# Shaping a minibinder against a helix-turn-helix protein

A leucine flanked by arginines gives a helix of this target a distinctive character, with a nonpolar side chain set directly between positive charges. The target is a helix-turn-helix DNA binding domain protein from Wilnyevirus billnye.

Target sequence: MMITGRDNIEMARVLAVRAALRLEIRTGMKRSGRGASTLALANEISGSSARNKVKGYEALNAYIVSILGTEFDRPL

Starting minibinder, 79 residues: GKKVTVYALVEKKDEDGNTVITAPKVGEEDIDDDETIEVTVTVEGYTFTLTVDANQAAAVTVVDDDIEVEAVAIVEDED

Predicted starting complex, target first:
């Protein structure tokens, strides 16, 4: 399934989810509030079902690379 | 309403070459449930402008030889 077009707004949101997940992994912080967790959002975007944040991050990063190219690879 | 908190995930090398990671809070704003705002913060000499709405994170990253800074806006319900 290919995402149609490269919309700056849509890709900015995808990159933001990756960054938020990276922040949570690196710091141990937890987002408070209602709504989907950062991991759940990452899984929805990448089409994965990772059960931990690191696996979710790896899947989301691979997804981002698949649509934007290797220059967007961002290791933990 | 909700609160936007901006963290700067800063990754540097120390004098021994070890990677040091910090995540200072660099900004805080109130936001309404249906509002979009721009938050501007300055961290390590870099200026970040993040466009934030009440339902999603926003992030901007700068990478240089010795430093990486990622400004991340997190939206949370207030207590």
């Amino acid at each position: 399934m290919m995402i149609t077009g490269r919309d700056n707004i849509e890709m900015a949101r995808v990159l933001a989810v990756r960054a938020a997940l990276r922040l949570e992994i690196r710091t141990g912080m937890k987002r408070s509030g209602r709504g989907a967790s950062t991991l759940a959002l990452a899984n929805e975007i990448s089409g994965s079902s990772a059960r931990n944040k690191v696996k979710g991050y790896e899947a989301l990063n691979a997804y981002i690379v698949s649509i934007l190219g290797t220059e967007f690879d961002r290791p933990l | 309403g909700k609160k936007v908190t901006v963290y700067a995930l800063v990754e540097k090398k120390d004098e021994d070459g070890n990677t040091v990671i910090t995540a200072p809070k660099v900004g805080e704003e109130d936001i309404d449930d249906d509002e979009t705002i721009e938050v501007t913060v300055t961290v390590e000499g870099y200026t970040f402008t993040l466009t934030v709405d009440a339902n999603q994170a926003a992030a901007v990253t700068v990478v240089d030889d010795d430093i990486e800074v990622e400004a991340v806006a997190i939206v949370e319900d207030e207590d």

The binder lays its strands across target A19, A20 and L23, while its glutamates pair with target R22, R26 and R74. All structures and verdicts on binding here are computed, and none has been checked by experiment. Each variant is built from, and compared with, the best design so far, called the reference.

## L9A + T61E + D65E

Binder L9, on strand 1, rests against target L23 and R26. T61 on strand 6 grazes target R74, and loop residue D65 has no steady partner. The variant is predicted to diminish binding. It cannot be docked reliably, perhaps because alanine leaves a gap where leucine sat.

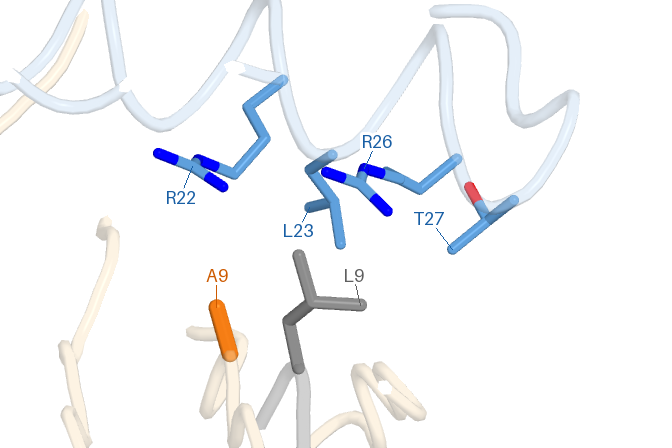
L9A near target R22, L23, R26 and T27, with the old side chain gray, the new one orange and target residues blue. The close-ups each come from a single predicted structure, whose polar contacts are dashed; the text counts only contacts that most of the models share.

## L9A + T61E

The same mutations at the contacts with target L23, R26 and R74 now come without D65E. Predicted binding again diminishes, with no dependable pose. D65E is therefore unnecessary for the loss, although either remaining mutation could cause it.

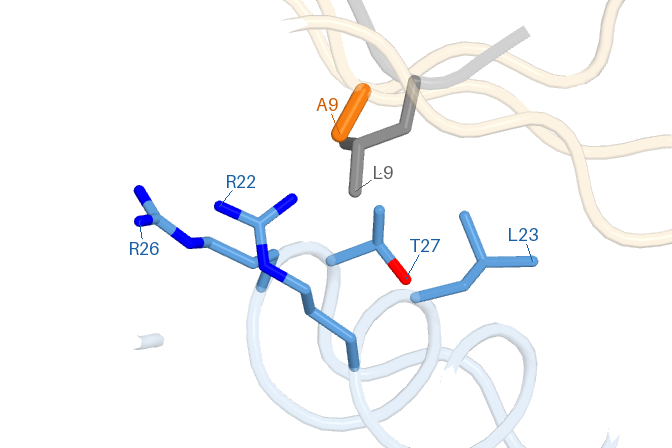
L9A overlaid on the reference pose, beside target R22, L23, R26 and T27.

## E11Y + D77R

Binder E11, on strand 1, forms salt bridges with target R22 and R26. D77, on strand 7, touches target G33 and hydrogen-bonds to the backbone of R34. This pair is predicted to diminish binding. The placement becomes uncertain, plausibly because the binder loses negative charge opposite a positive surface.

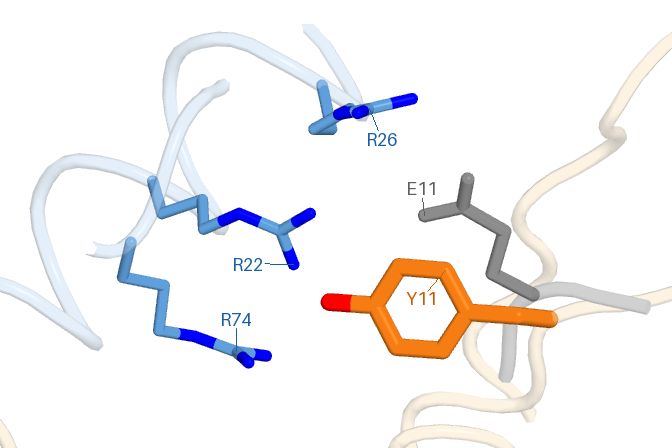
E11Y overlaid on the reference pose, with target R22, R26 and R74.

## E68D + E70R + V75I

On strand 7, binder E68 and E70 pair with target R22 and R74, and E70 also touches target A19. V75 makes a backbone hydrogen bond to target R31. Modelled binding diminishes, and no clear pose emerges. Repulsion between the new arginine and the target's arginines is a likely contributor.

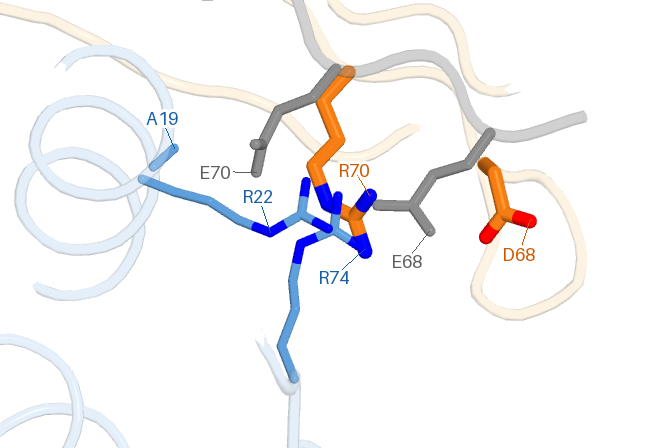
E70R and E68D on the reference pose, near target A19, R22 and R74.

## E11R + A59L + E70Q

Binder E11 and E70 both pair with target R22, while A59 on strand 6 brushes target A16 and A19. The mutations are predicted to diminish binding. No reliable complex results; lost charge pairing and crowding by leucine are both possible causes.

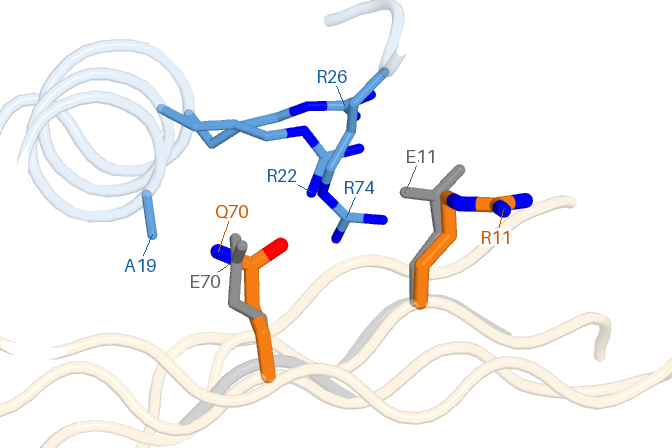
E70Q and E11R on the reference pose, with target A19, R22, R26 and R74.

## Y7H + E11R + V75Y

Binder Y7, on strand 1, covers target L23 and M29. E11 pairs with target R22 and R26, and V75 bonds to target R31. Here the prediction is diminished binding, with the pose unresolved. The charge reversal may be responsible, though histidine also offers less nonpolar surface than tyrosine.

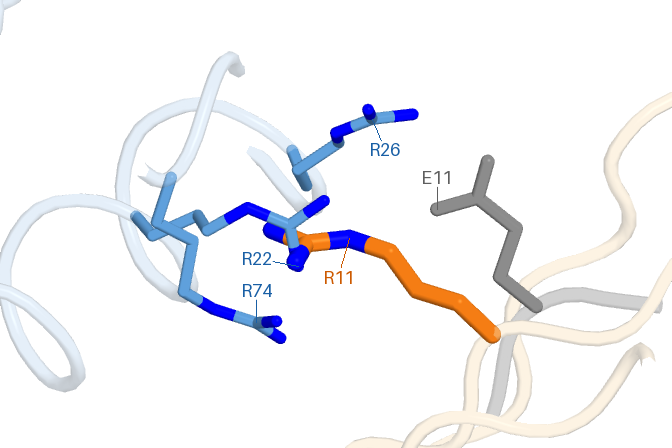
E11R on the reference pose, facing target R22, R26 and R74.

## I74L + D77P

Binder I74, on strand 7, lies against target L23 and R31, and D77 meets target G33 and R34. Predicted binding stays about the same, so the reference stands. Binder L74 now touches target A20, while proline keeps no steady contact. A gain may offset a loss, or both changes may matter little.

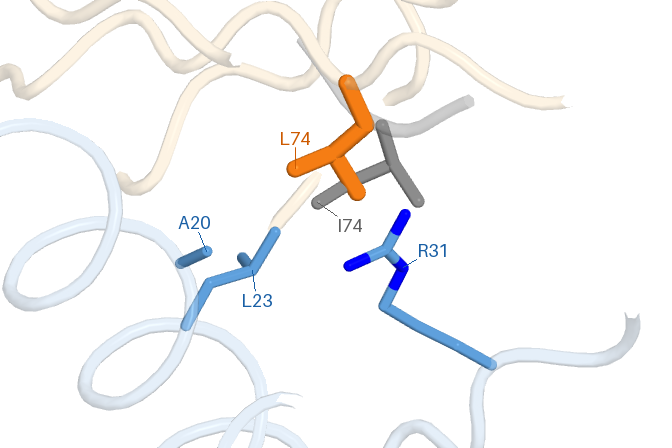
I74L among target A20, L23 and R31.

## A23L + E68A

Binder A23, in a loop, lightly contacts target L23 and T27, and E68 pairs with target R22 and R74. The combination is expected to diminish binding. Without a trustworthy pose, added bulk and lost salt bridges remain competing explanations.

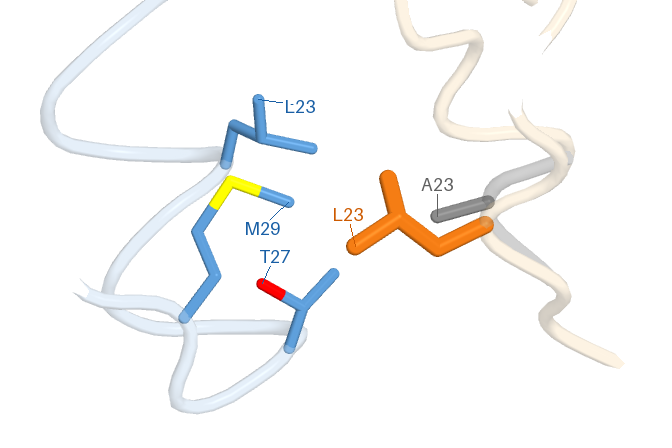
Binder mutation A23L on the reference pose, near target L23, T27 and M29.

## T61I + I74L

Binder T61 only just reaches target R74, while binder I74 meets target L23 and R31. This variant is predicted to boost binding and becomes the reference. I61 now packs against target R74, and binder L74 against target A20. Arginine has a hydrocarbon stem, which isoleucine may cover better than threonine, but neither mutation is tested alone.

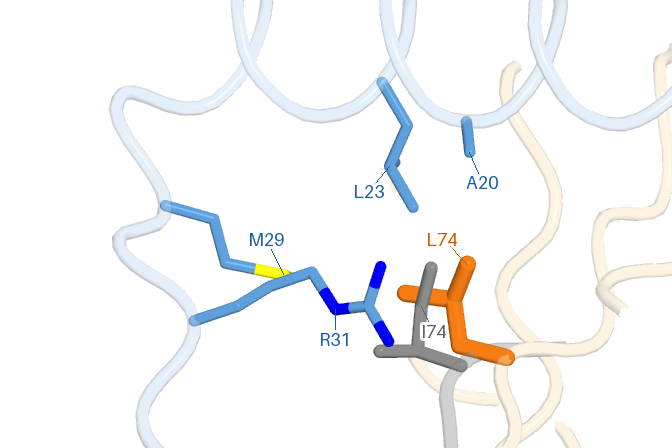
I74L with target A20, L23, M29 and R31.

## L9M + E11D + I21V

In the new reference, binder L9 touches target R22, L23 and R26, E11 pairs with target R22, and I21 on strand 2 leans on target R26. Predicted binding gets a boost, and all three mutations are carried forward.

M9 contacts target A19, R22 and L23, D11 bridges target R22 and R74, and V21 keeps the R26 contact. Flexible methionine may follow the helix more closely, while the shorter acid may sit better between the arginines.

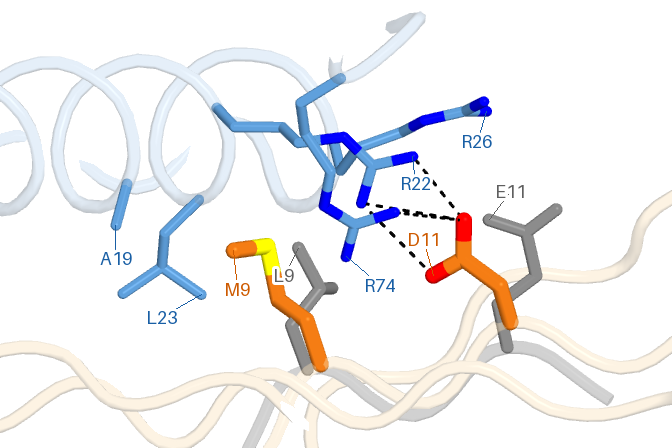
L9M and E11D beside target A19, R22, L23, R26 and R74.

## Y7W + A57P + E68I

Binder Y7 covers target L23 and M29, loop residue A57 skims target A16 and A20, and E68 pairs with target R74. Together the mutations are predicted to boost binding, making this the reference.

W7 extends its reach to target T27, P57 nestles against target A16, V17, A20 and R31, and binder L74 gains target M29. I68 hardly reaches target R74, so the salt bridge from that position is dispensable here. Broader nonpolar packing probably outweighs its loss.

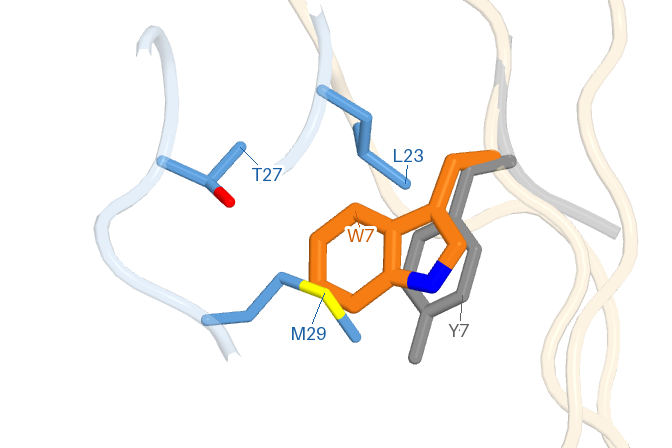
Y7W against target L23, T27 and M29.

## M9I + D11E

Binder M9 lies on target A19, R22 and L23, and D11 bridges target R22 and R74. Computed binding diminishes sharply, and no reliable pose remains. Earlier references accommodate glutamate at position 11, which casts suspicion on isoleucine and its branch near the backbone, although both mutations may contribute.

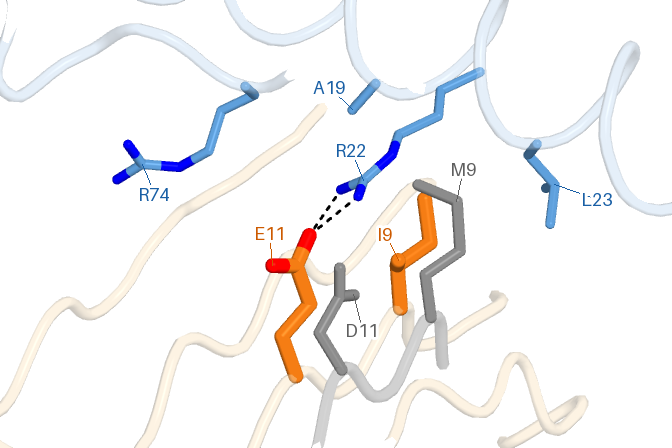
M9I and D11E near target A19, R22, L23 and R74.

## P24R + D65E + D79S

None of these binder loop residues holds a steady target contact. Predicted binding is essentially unchanged, and the reference is kept. The replacements also find no partners, which probably explains the result, though binder V75 regains its backbone bond to target R31.

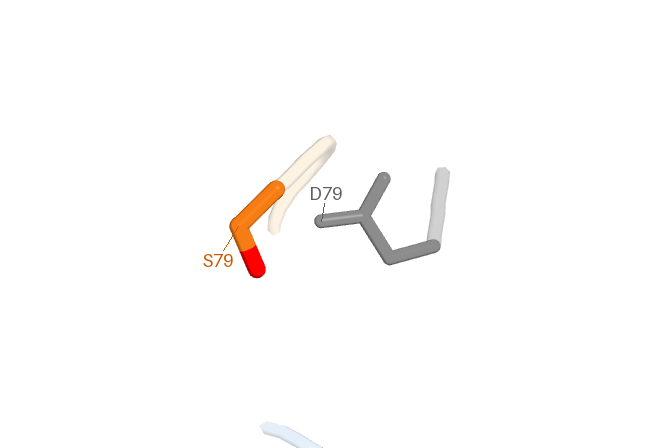
D79S, with the reference binder overlaid on the new pose and no target residue close enough to draw.

## K2E + M9I + E70R

Binder K2, on strand 1, grazes target S32. M9 lies on target A19, R22 and L23, while E70 touches target A19 and pairs with target R74. The variant is predicted to diminish binding greatly, and its placement is uncertain. M9I and E70R each appear in an earlier loss, consistent with poor fit, charge repulsion or both.

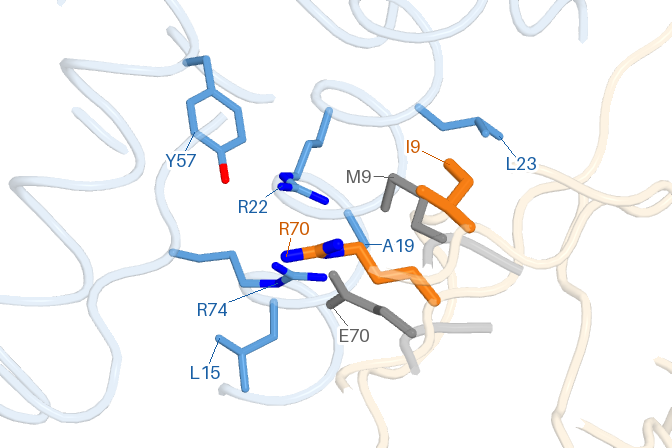
M9I and E70R on the reference pose, with target residues including A19, R22, L23 and R74.

## T36I + Q56G

Both positions lie in binder loops: T36 has no steady partner, and Q56 rests on target R13. The pair is predicted to boost binding and enters the reference.

I36 finds no partner, and G56 scarcely touches target R13. However, binder P57 gains a backbone hydrogen bond to that arginine and V75 gains one to target R31, while M9 loses target A19. Glycine's conformational freedom may let the loop present its backbone more favorably.

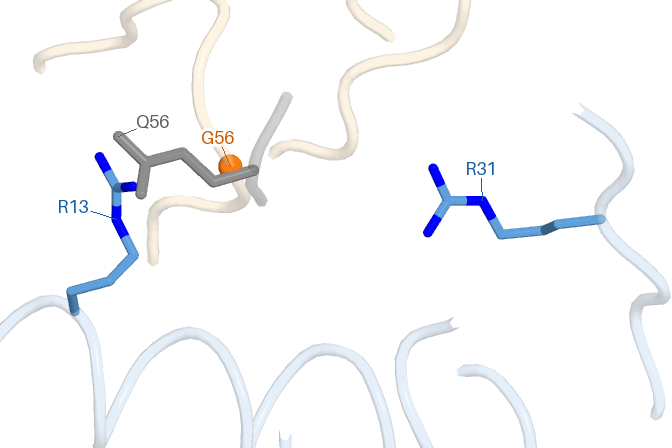
Q56G with target R13 and R31.

## A23P + I61V + E76R

Binder A23 brushes target L23 and T27, I61 lies against target R74, and E76 on strand 7 pairs with target R31. Predicted binding diminishes steeply, leaving no dependable pose. Charge reversal opposite R31 is a plausible cause, as are a smaller side chain at 61 and a loop constrained by proline.

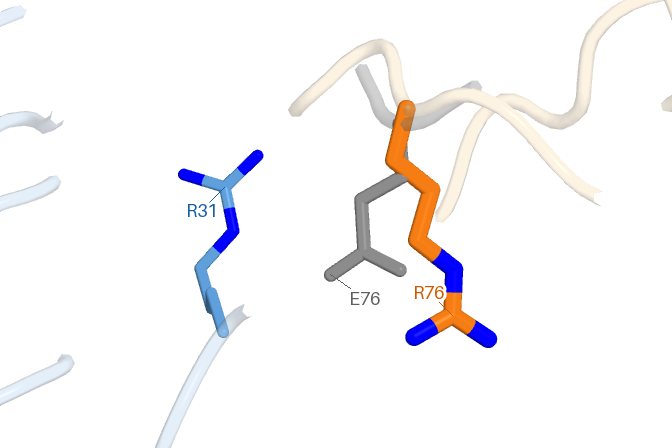
E76R on the reference pose, beside target R31.

## P57E + D77M

Binder P57 covers target A16, V17 and A20 and bonds through its backbone to target R13. D77 hydrogen-bonds to the backbone of target R34. These mutations are predicted to diminish binding markedly.

E57 touches target A16 and forms salt bridges with R31 and R34, M77 touches target G33, and M9 regains target A19. Yet the old hydrogen bonds disappear, binder D53 loses its salt bridge to target R13, and V72 loses target A20. The new charge pairs apparently cannot replace that close fit.

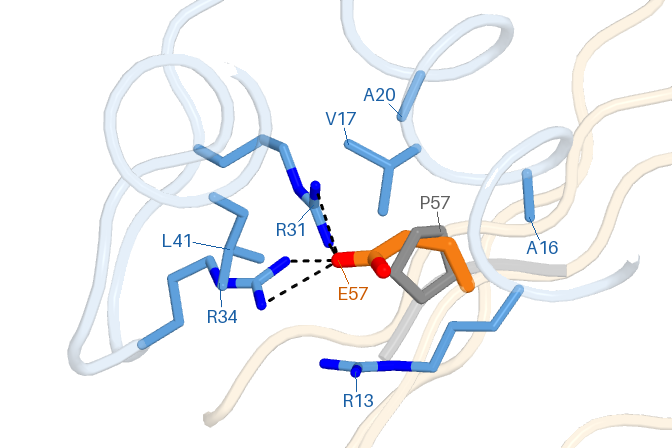
P57E amid target residues including R13, A16, V17, A20, R31 and R34.

## D11Q + P57Q + I61V

Binder D11 bridges target R22 and R74, P57 sits on target A16, V17 and A20, and I61 meets target R74. Modelled binding is greatly diminished, and the complex cannot be placed reliably. Losing a charge, a rigid ring and some nonpolar bulk may weaken several contacts at once.

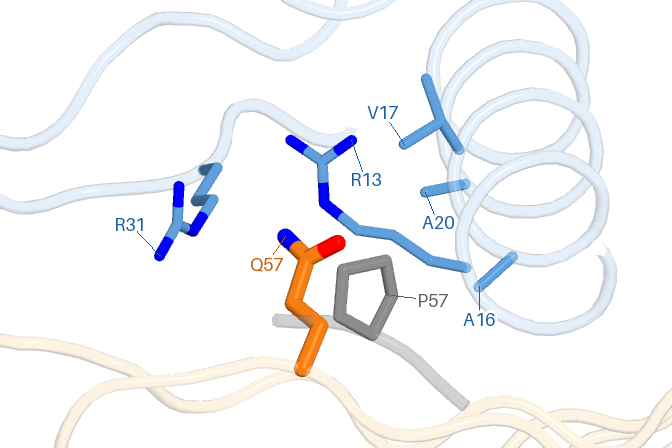
P57Q near target R13, A16, V17, A20 and R31.

## What the target wants from a binder

The best design is the reference established by T36I + Q56G. It carries Y7W + L9M + E11D + I21V + T36I + Q56G + A57P + T61I + E68I + I74L and is predicted to bind far better than the start, in a confidently modelled pose.

Final sequence: GKKVTVWAMVDKKDEDGNTVVTAPKVGEEDIDDDEIIEVTVTVEGYTFTLTVDANGPAAVIVVDDDIIVEAVALVEDED

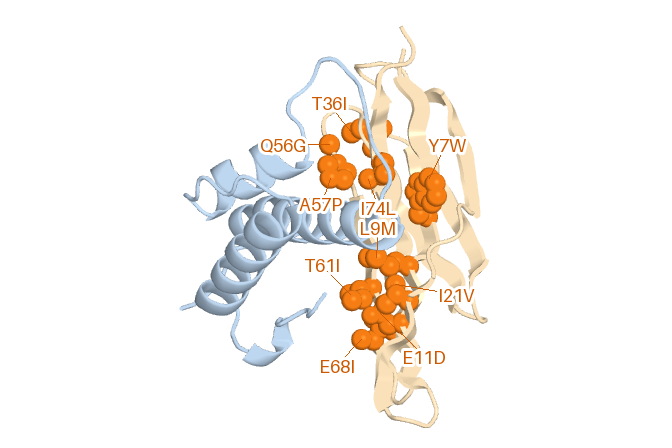
The final complex, with the target pale blue, the binder pale orange and side chains that differ from the start as orange spheres.

The predictions favor nonpolar cover along the target helix. Binder W7 supplies a large aromatic ring over target L23 and M29, M9 a flexible chain beside target R22 and L23, and P57 a compact ring over target A16, V17 and A20. Binder A59, V72 and L74 complete this surface, while V21 and I61 lie against target R26 and R74, respectively.

Around it, they favor acids facing arginines: binder D11 with target R22 and R74, E70 with R74, D53 with R13, and E76 with R31. Hydrogen bonds link the backbones of binder P57 and V75 to target R13 and R31, and binder D77 to the backbone of target R34. Glycine at 56 may help position its loop.

The predictions argue against removing or reversing the charge at binder positions 11, 70 and 76, placing alanine or isoleucine at 9, shortening I61, or exchanging P57 for a long polar residue. Because these mutations all come in combinations, each warning remains an inference.